The target was the purine-binding chemotaxis protein CheW from a Clostridiales bacterium.

Target sequence: MDNVNQFIVFKVGREEYAIPILKVNEIIRLKGIEITKVPNTQKYITGIINLRGEVIPVLDMRLRFHMPQKPLDDDHRIIIVTVKDKTIGFLVDSVSEVAHIAEEDISDPPEEIYDINTKYIVGVAKHKDRIFIIIDIDLIVEDRPEPELL

Starting minibinder: RSDYSLTLRARVRPDVALQEATLRRDGRELVLRFDRLLTPEEAKAKLLSAAIRGDGDFSSLEDDDGDLDLRADIRLENAPPSEAYDIIAAFARR

The two are predicted to dock like this:
């Protein structure tokens, strides 16, 4: 497994989160993009987009993190990633930077926030007096109640 | 102040990463090419950083040969020339 030191940093609510840049396929602005609502999906799936003919589900990260939704604005971005061979878009409040974070600046999550319902949090990083919550994107999308096929 | 269209690109192959910056203004085009050996992570970090700084789009697409085509598309409206040149300079740094 590659030792990844570069992260994309993004905001959801008041907190900053980070994922490895090697997981990122695209970052797109919402201008000119229509998110089409889809009934009967997981609560954090806010809809789908059509990107060059490919239909991509969009996960609202505020809903995934149990935060109230925010009206869409010009700072919102969709981060396109591949999770278990599926292409998924993460709707985030904004994208801050690409950060190099040394391994020694990453620590395990504090036990106070370590929870089976937040198993996707895999680290906490300090960088330039900021704290980034490291997310494992392979763990952020929950399996369906009948997890036979995806 | 002018409107600019800036395209930054890296085509990543096992041994060589080919990098380009294409700047367009008023129908004129300037192409700058940078021959440097970059890892896929280094190239992606540069393109992502540029896209974020320029409030643009980033994409990573596989071509027919299986090589990665990394691209940042940045549009600067009513911007000083230094804004475009600073993004290009950061992209060109080692």
């Amino acid at each position: 497994m590659d030792n990844v030191n570069q992260f994309i940093v993004f905001k959801v609510g008041r907190e900053e989160y980070a994922i490895p840049i090697l997981k990122v396929n695209e970052i797109i602005r919402l201008k000119g993009i229509e998110i089409t609502k889809v009934p009967n999906t997981q609560k954090y799936i806010t809809g789908i987009i059509n990107l060059r003919g490919e239909v991509i589900p969009v996960l609202d990260m505020r809903l995934r993190f149990h935060m109230p939704q925010k009206p869409l604005d010009d700072d919102h971005r969709i981060i396109i990633v591949t999770v278990k061979d599926k292409t998924i878009g993460f709707l985030v409040d904004s994208v801050s930077e690409v950060a190099h974070i040394a391994e020694e600046d990453i620590s395990d999550p504090p036990e106070e926030i370590y929870d089976i319902n937040t198993k996707y949090i895999v680290g906490v990083a300090k960088h330039k007096d900021r704290i980034f919550i490291i997310i494992d994107i392979d763990l952020i999308v929950e399996d369906r109640p009948e997890p036979e096929l995806l | 102040r002018s409107d600019y269209s800036l395209t930054l690109r890296a085509r990543v192959r096992p041994d060589v990463a080919l990098q380009e910056a294409t700047l367009r203004r008023d129908g004129r085009e300037l192409v700058l090419r940078f021959d440097r050996l970059l890892t896929p992570e280094e190239a992606k970090a540069k393109l992502l950083s540029a896209a974020i700084r320029g409030d643009g789009d980033f994409s990573s697409l596989e071509d027919d040969d299986g090589d990665l085509d990394l691209r940042a598309d940045i549009r600067l409206e009513n911007a000083p020339p230094s804004e475009a040149y600073d993004i290009i300079a950061a992209f060109a740094r080692r």

All structures and binding effects reported here were computed, not measured.

The first candidate carried S2A, at a binder loop position with no steady target contact. The substitution was predicted to be tolerated, and the starting design remained the template (the best design so far). A2 likewise made no contact, although binder D55 lost a salt bridge to target R29.

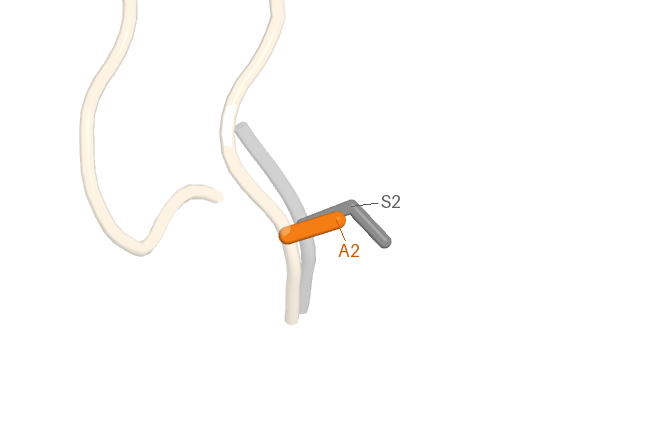
S2A, with no target residue near enough to draw; close-ups show old side chains in gray, new ones in orange and target residues in blue. Each close-up shows one of several predicted models, with close polar atoms joined by dashes; the description keeps to bonds found in a majority of the models.

E41T, K44S and S49L changed the binder's first helix. E41 had hydrogen-bonded to the backbone of target N5 and Q6 and packed against Q6, I21 and L22. K44 had hydrogen-bonded to the backbone of target I21 and V24 and rested on I21, while S49 only grazed target V98. The combination was predicted to be highly damaging. No reliable binding geometry emerged, possibly because the shorter side chains at 41 and 44 could not reach the target backbone.

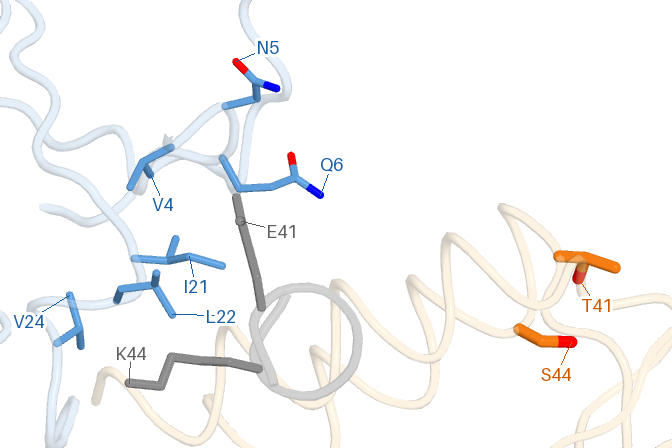
E41T and K44S, overlaid on the template's pose, with target N5, Q6, I21, L22 and V24.

The next candidate combined E41D with D55S and L61E. Binder D55, in a loop, had formed salt bridges with target R29 and R77, and L61, in the fourth strand, had brushed target E26 and R52. This candidate was predicted to bind worse. D41 retained only packing on target L22, S55 and E61 made marginal contacts, and binder A45 lost its contact with target Q6. The missing hydrogen bonds and salt bridges may both have contributed.

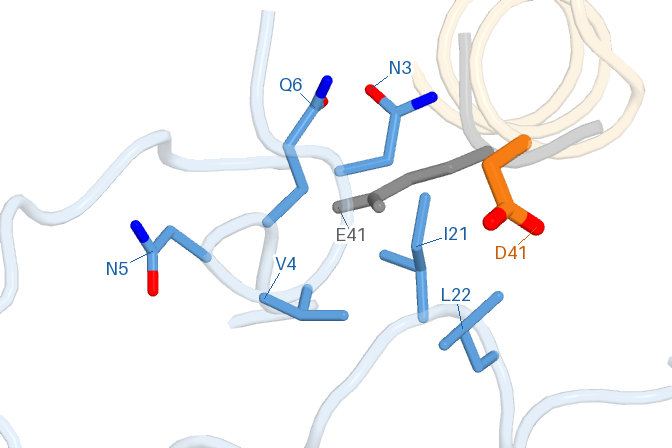
E41D with target N5, Q6, I21 and L22.

E41S was accompanied by L48Q and F58M. Binder L48, on the first helix, had packed against target I21, I27 and V98. F58, on the fourth strand, had lain against target N25 and E26 and shared a backbone hydrogen bond with I27. Much worse binding was predicted, and the complex could not be modelled with confidence. A polar glutamine would suit that hydrophobic patch poorly, but its effect could not be separated from the others.

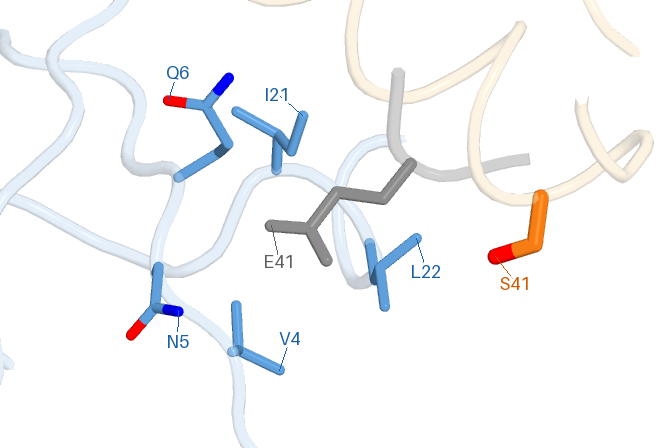
E41S, overlaid on the template's pose, with target N5, Q6, I21 and L22.

F58Y and S59A altered neighboring binder strand residues that had packed along target N25 and E26, with S59 touching E26. Although chemically modest, the pair was predicted to be severely damaging. No dependable pose was found. There may have been no room for the tyrosine hydroxyl, or the serine hydroxyl may have mattered.

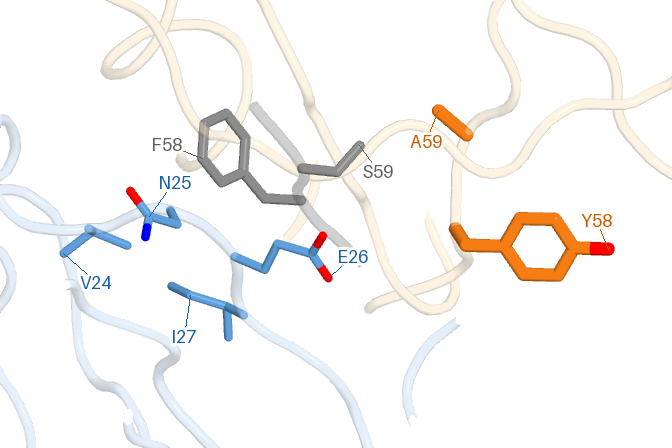
F58Y and S59A, overlaid on the template's pose, with target V24, N25, E26 and I27.

A10S and Q19N, in the binder's first two strands, were combined with S49A. Neither strand residue had touched the target steadily, and S49 had barely reached target V98. The candidate was predicted to bind far worse. Its placement was uncertain, and the original contacts did not explain the loss.

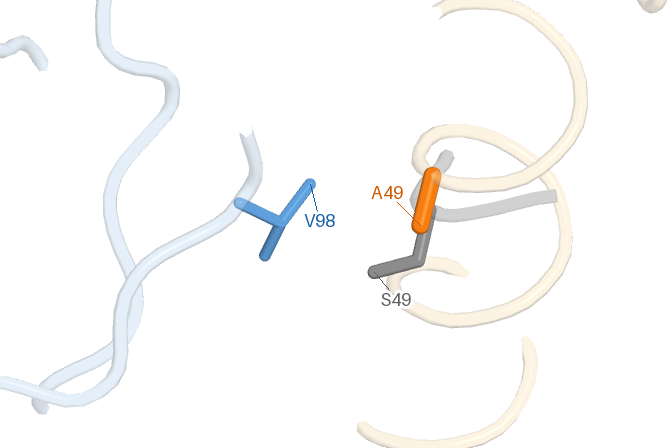
S49A with target V98.

E41D appeared again, with I52V and D55K. Binder I52, on the first helix, had packed against target I8, V95 and E97, while D55 had paired with target R29 and R77. Together, the substitutions were predicted to be tolerated, leaving the template unchanged. D41 lost its hydrogen bonds, V52 kept target V95 and E97, and K55 made a backbone hydrogen bond to target R77. New packing of binder D57 on target R29 and binder L61 on target R52 may have offset the losses. Neither E41 nor D55 therefore appeared indispensable.

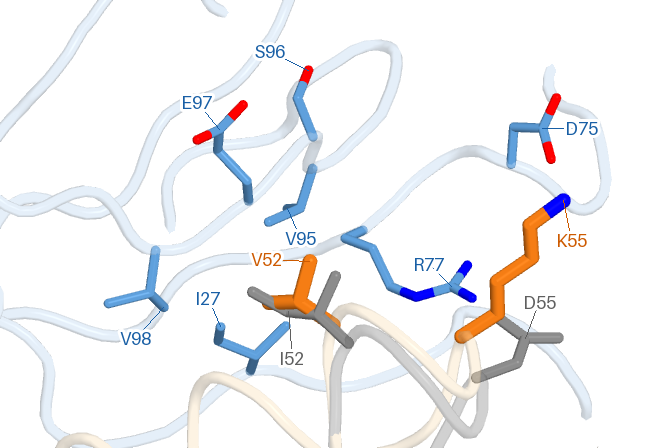
I52V and D55K with target R77, V95, S96 and E97.

E41D was then paired with A45L, one helical turn away, where the binder's alanine had packed on target Q6. The prediction was for much worse binding, with no trustworthy pose. Because D41 had been tolerated in another combination, crowding by the larger leucine was a plausible cause, though A45L was not tested alone.

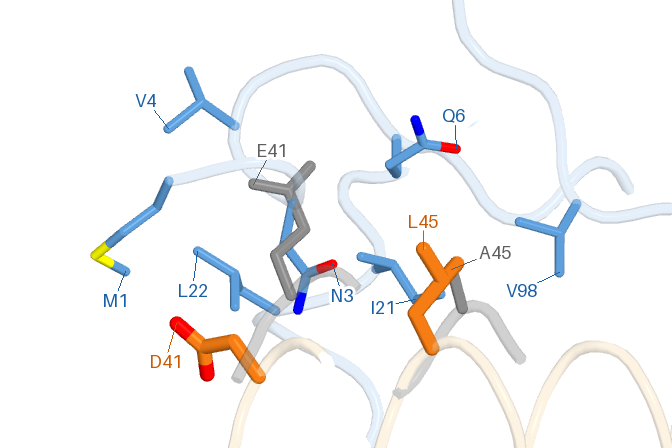
E41D and A45L with target Q6, I21, L22 and V98.

D57Q changed a residue in the binder's fourth strand that had hydrogen-bonded to the backbone of target R29. This substitution was predicted to be advantageous, and the candidate became the template. Q57 kept the hydrogen bond and added packing against target I28 and R29. The longer, neutral side chain probably covered this surface better, outweighing binder E41's loss of its hydrogen bond to target Q6 and its packing on I21.

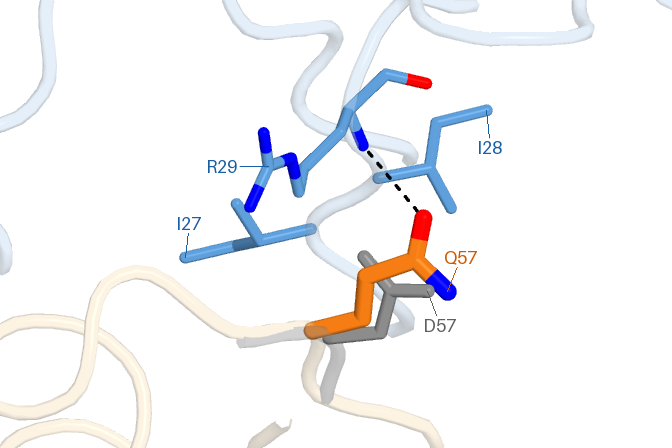
D57Q with target I27, I28 and R29.

S49E and G54Q were introduced into the first helix of the new template, where S49 had grazed target V98 and G54 had made no steady contact. The pair was predicted to bind worse. E49 packed on target V98 and binder I52 gained target I27, while Q54 remained out of contact. These gains did not explain the decline; replacing glycine just before a loop may have strained the binder's backbone.

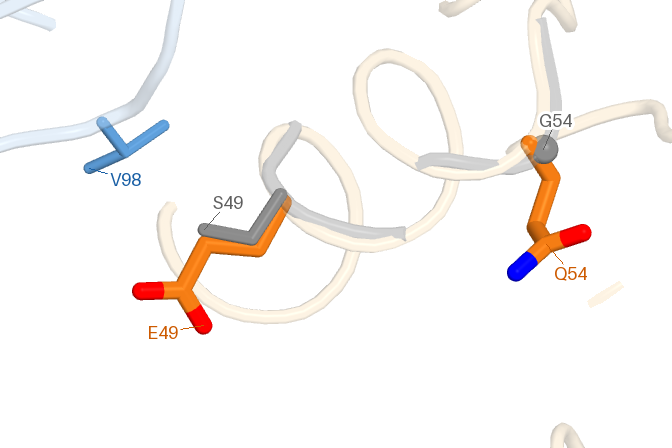
S49E and G54Q with target V98.

In the candidate with D55E and S59E, the replaced binder aspartate had formed salt bridges with target R29 and R77, and the serine had packed on target E26. These substitutions were predicted to be damaging. E55 kept a backbone hydrogen bond to R29 but lost both salt bridges. E59 gained a salt bridge with target R52 but placed its negative charge beside E26. That repulsion and the lost pairings probably outweighed the gains.

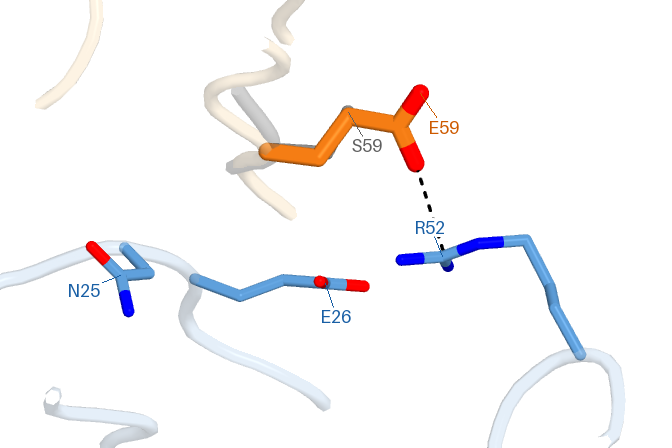
S59E with target N25, E26 and R52.

F58V alone replaced the binder phenylalanine that lay against target N25 and E26 and hydrogen-bonded through its backbone to I27. It was predicted to be highly damaging, and no convincing complex was obtained. Valine favors strands and retains the same backbone groups, so the result suggested a need for the phenyl ring's size and shape. This agreed with the earlier candidates containing M58 or Y58.

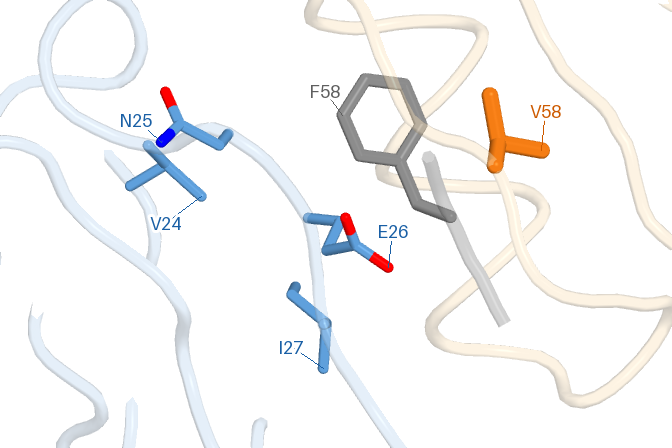
F58V with target V24, N25, E26 and I27.

A90Q lay in the binder's second helix, at a position without steady target contact. Predicted binding was essentially unchanged, and the template was kept. Q90 also stayed clear of the target, which probably accounted for the tolerance.

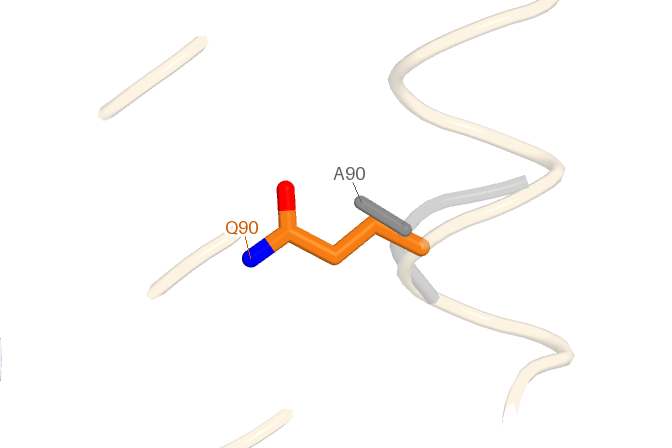
A90Q, with no target residue near enough to draw.

R1G and V31P, at noncontacting positions in a binder loop and the third strand, were combined with Q57D, which reverted the glutamine packed on target I28 and R29. The candidate was predicted to bind worse. D57 retained the hydrogen bond but lost the packing, consistent with the earlier benefit of glutamine. Proline may also have disturbed the binder's sheet.

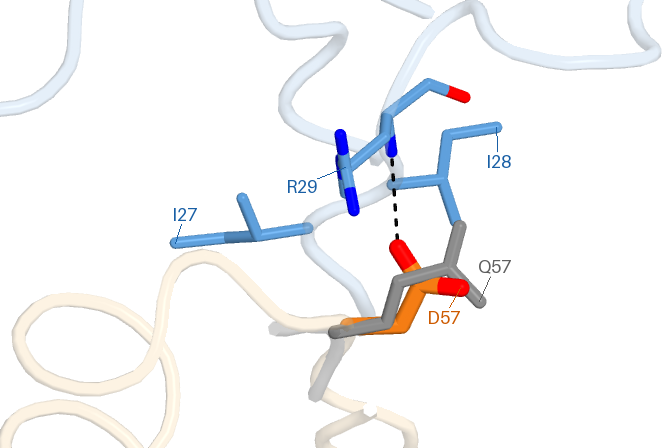
Q57D with target I27, I28 and R29.

I52T put a smaller, polar residue where the binder's isoleucine had packed on target I8, V95 and E97. It was predicted to be tolerated but did not displace the template. T52 lost I8, retained V95 and E97, and added S96. Together with the valine variant, this suggested that a smaller beta-branched side chain sufficed here.

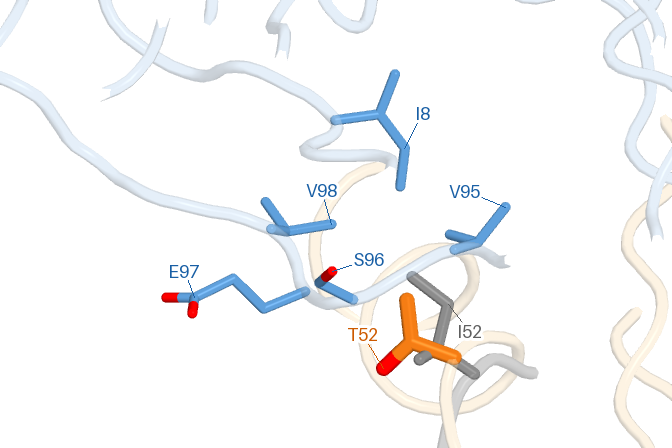
I52T with target I8, V95, S96 and E97.

S49E returned alongside V16R and R75E, in the binder's second and fifth strands. Of the original residues, only S49 had touched the target, lightly at V98. This candidate was predicted to bind better and became the template. E49 packed on V98, while R16 and E75 made no steady contacts. Binder E41 regained target I21, and binder F58 gained target V24. The added packing may have helped, but E49 had also occurred in a poorer candidate and could not be credited alone.

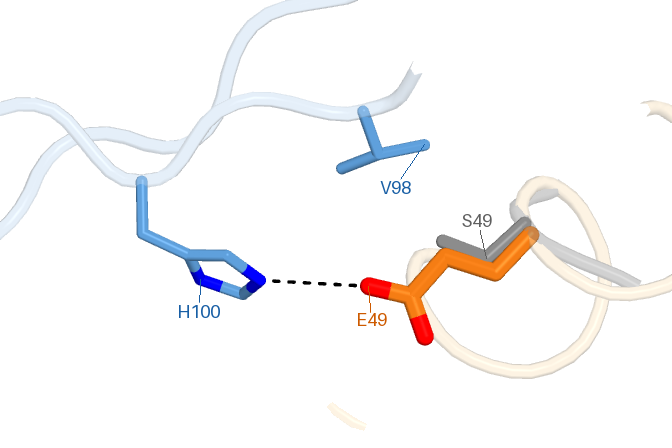
S49E with target V98 and H100.

D69H, in the binder's fifth strand, and P81I, in its second helix, replaced residues with no steady target contact. The pair was predicted to be advantageous and was carried forward. Neither new residue engaged the target, so contacts offered no explanation; an indirect effect on the binder's fold was possible.

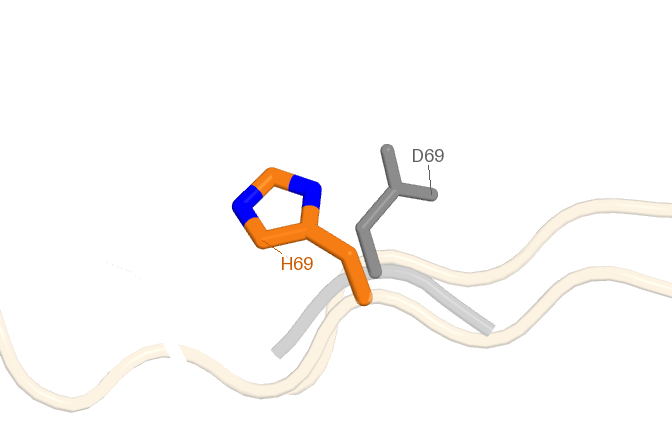
D69H, with no target residue near enough to draw.

This last candidate was the best overall, carrying V16R, S49E, D57Q, D69H, R75E and P81I. It had a confidently modelled interface and was predicted to bind far better than the starting design.

Final minibinder: RSDYSLTLRARVRPDRALQEATLRRDGRELVLRFDRLLTPEEAKAKLLEAAIRGDGQFSSLEDDDGDLHLRADIELENAPISEAYDIIAAFARR

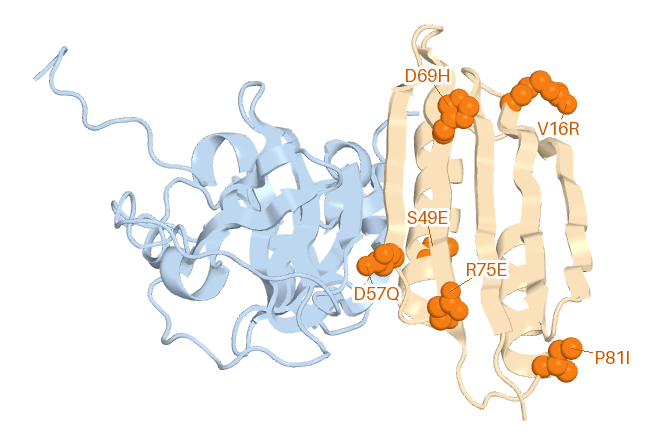
The final complex, with the target in pale blue, the binder in pale orange and side chains differing from the start as orange spheres.

The predictions favored a binder that laid a strand along target N25 to R29 and a helix across I21, I27 and V98. In the strand, F58 and S60 supplied backbone pairing. The clearest side-chain preferences were phenylalanine at 58 and glutamine over aspartate at 57, against target I28 and R29. Serine at 59 appeared to suit the surface beside target E26.

In the binder's helix, the best design retained long polar side chains at 41 and 44 that reached the target backbone, a small alanine at 45 and a hydrophobic leucine at 48. E49 added packing on target V98, and position 52 accepted isoleucine, valine or threonine. Loop residue D55 complemented target R77, although a candidate with lysine there was tolerated.

The predictions argued most directly against a smaller residue at binder position 58. On evidence from combined substitutions only, they also disfavored tyrosine at 58, bulk at 45, polarity at 48, shortening both 41 and 44, and negative charge at 59. Positions away from the interface could not be assumed neutral, since changes there accompanied both better and worse predicted binding.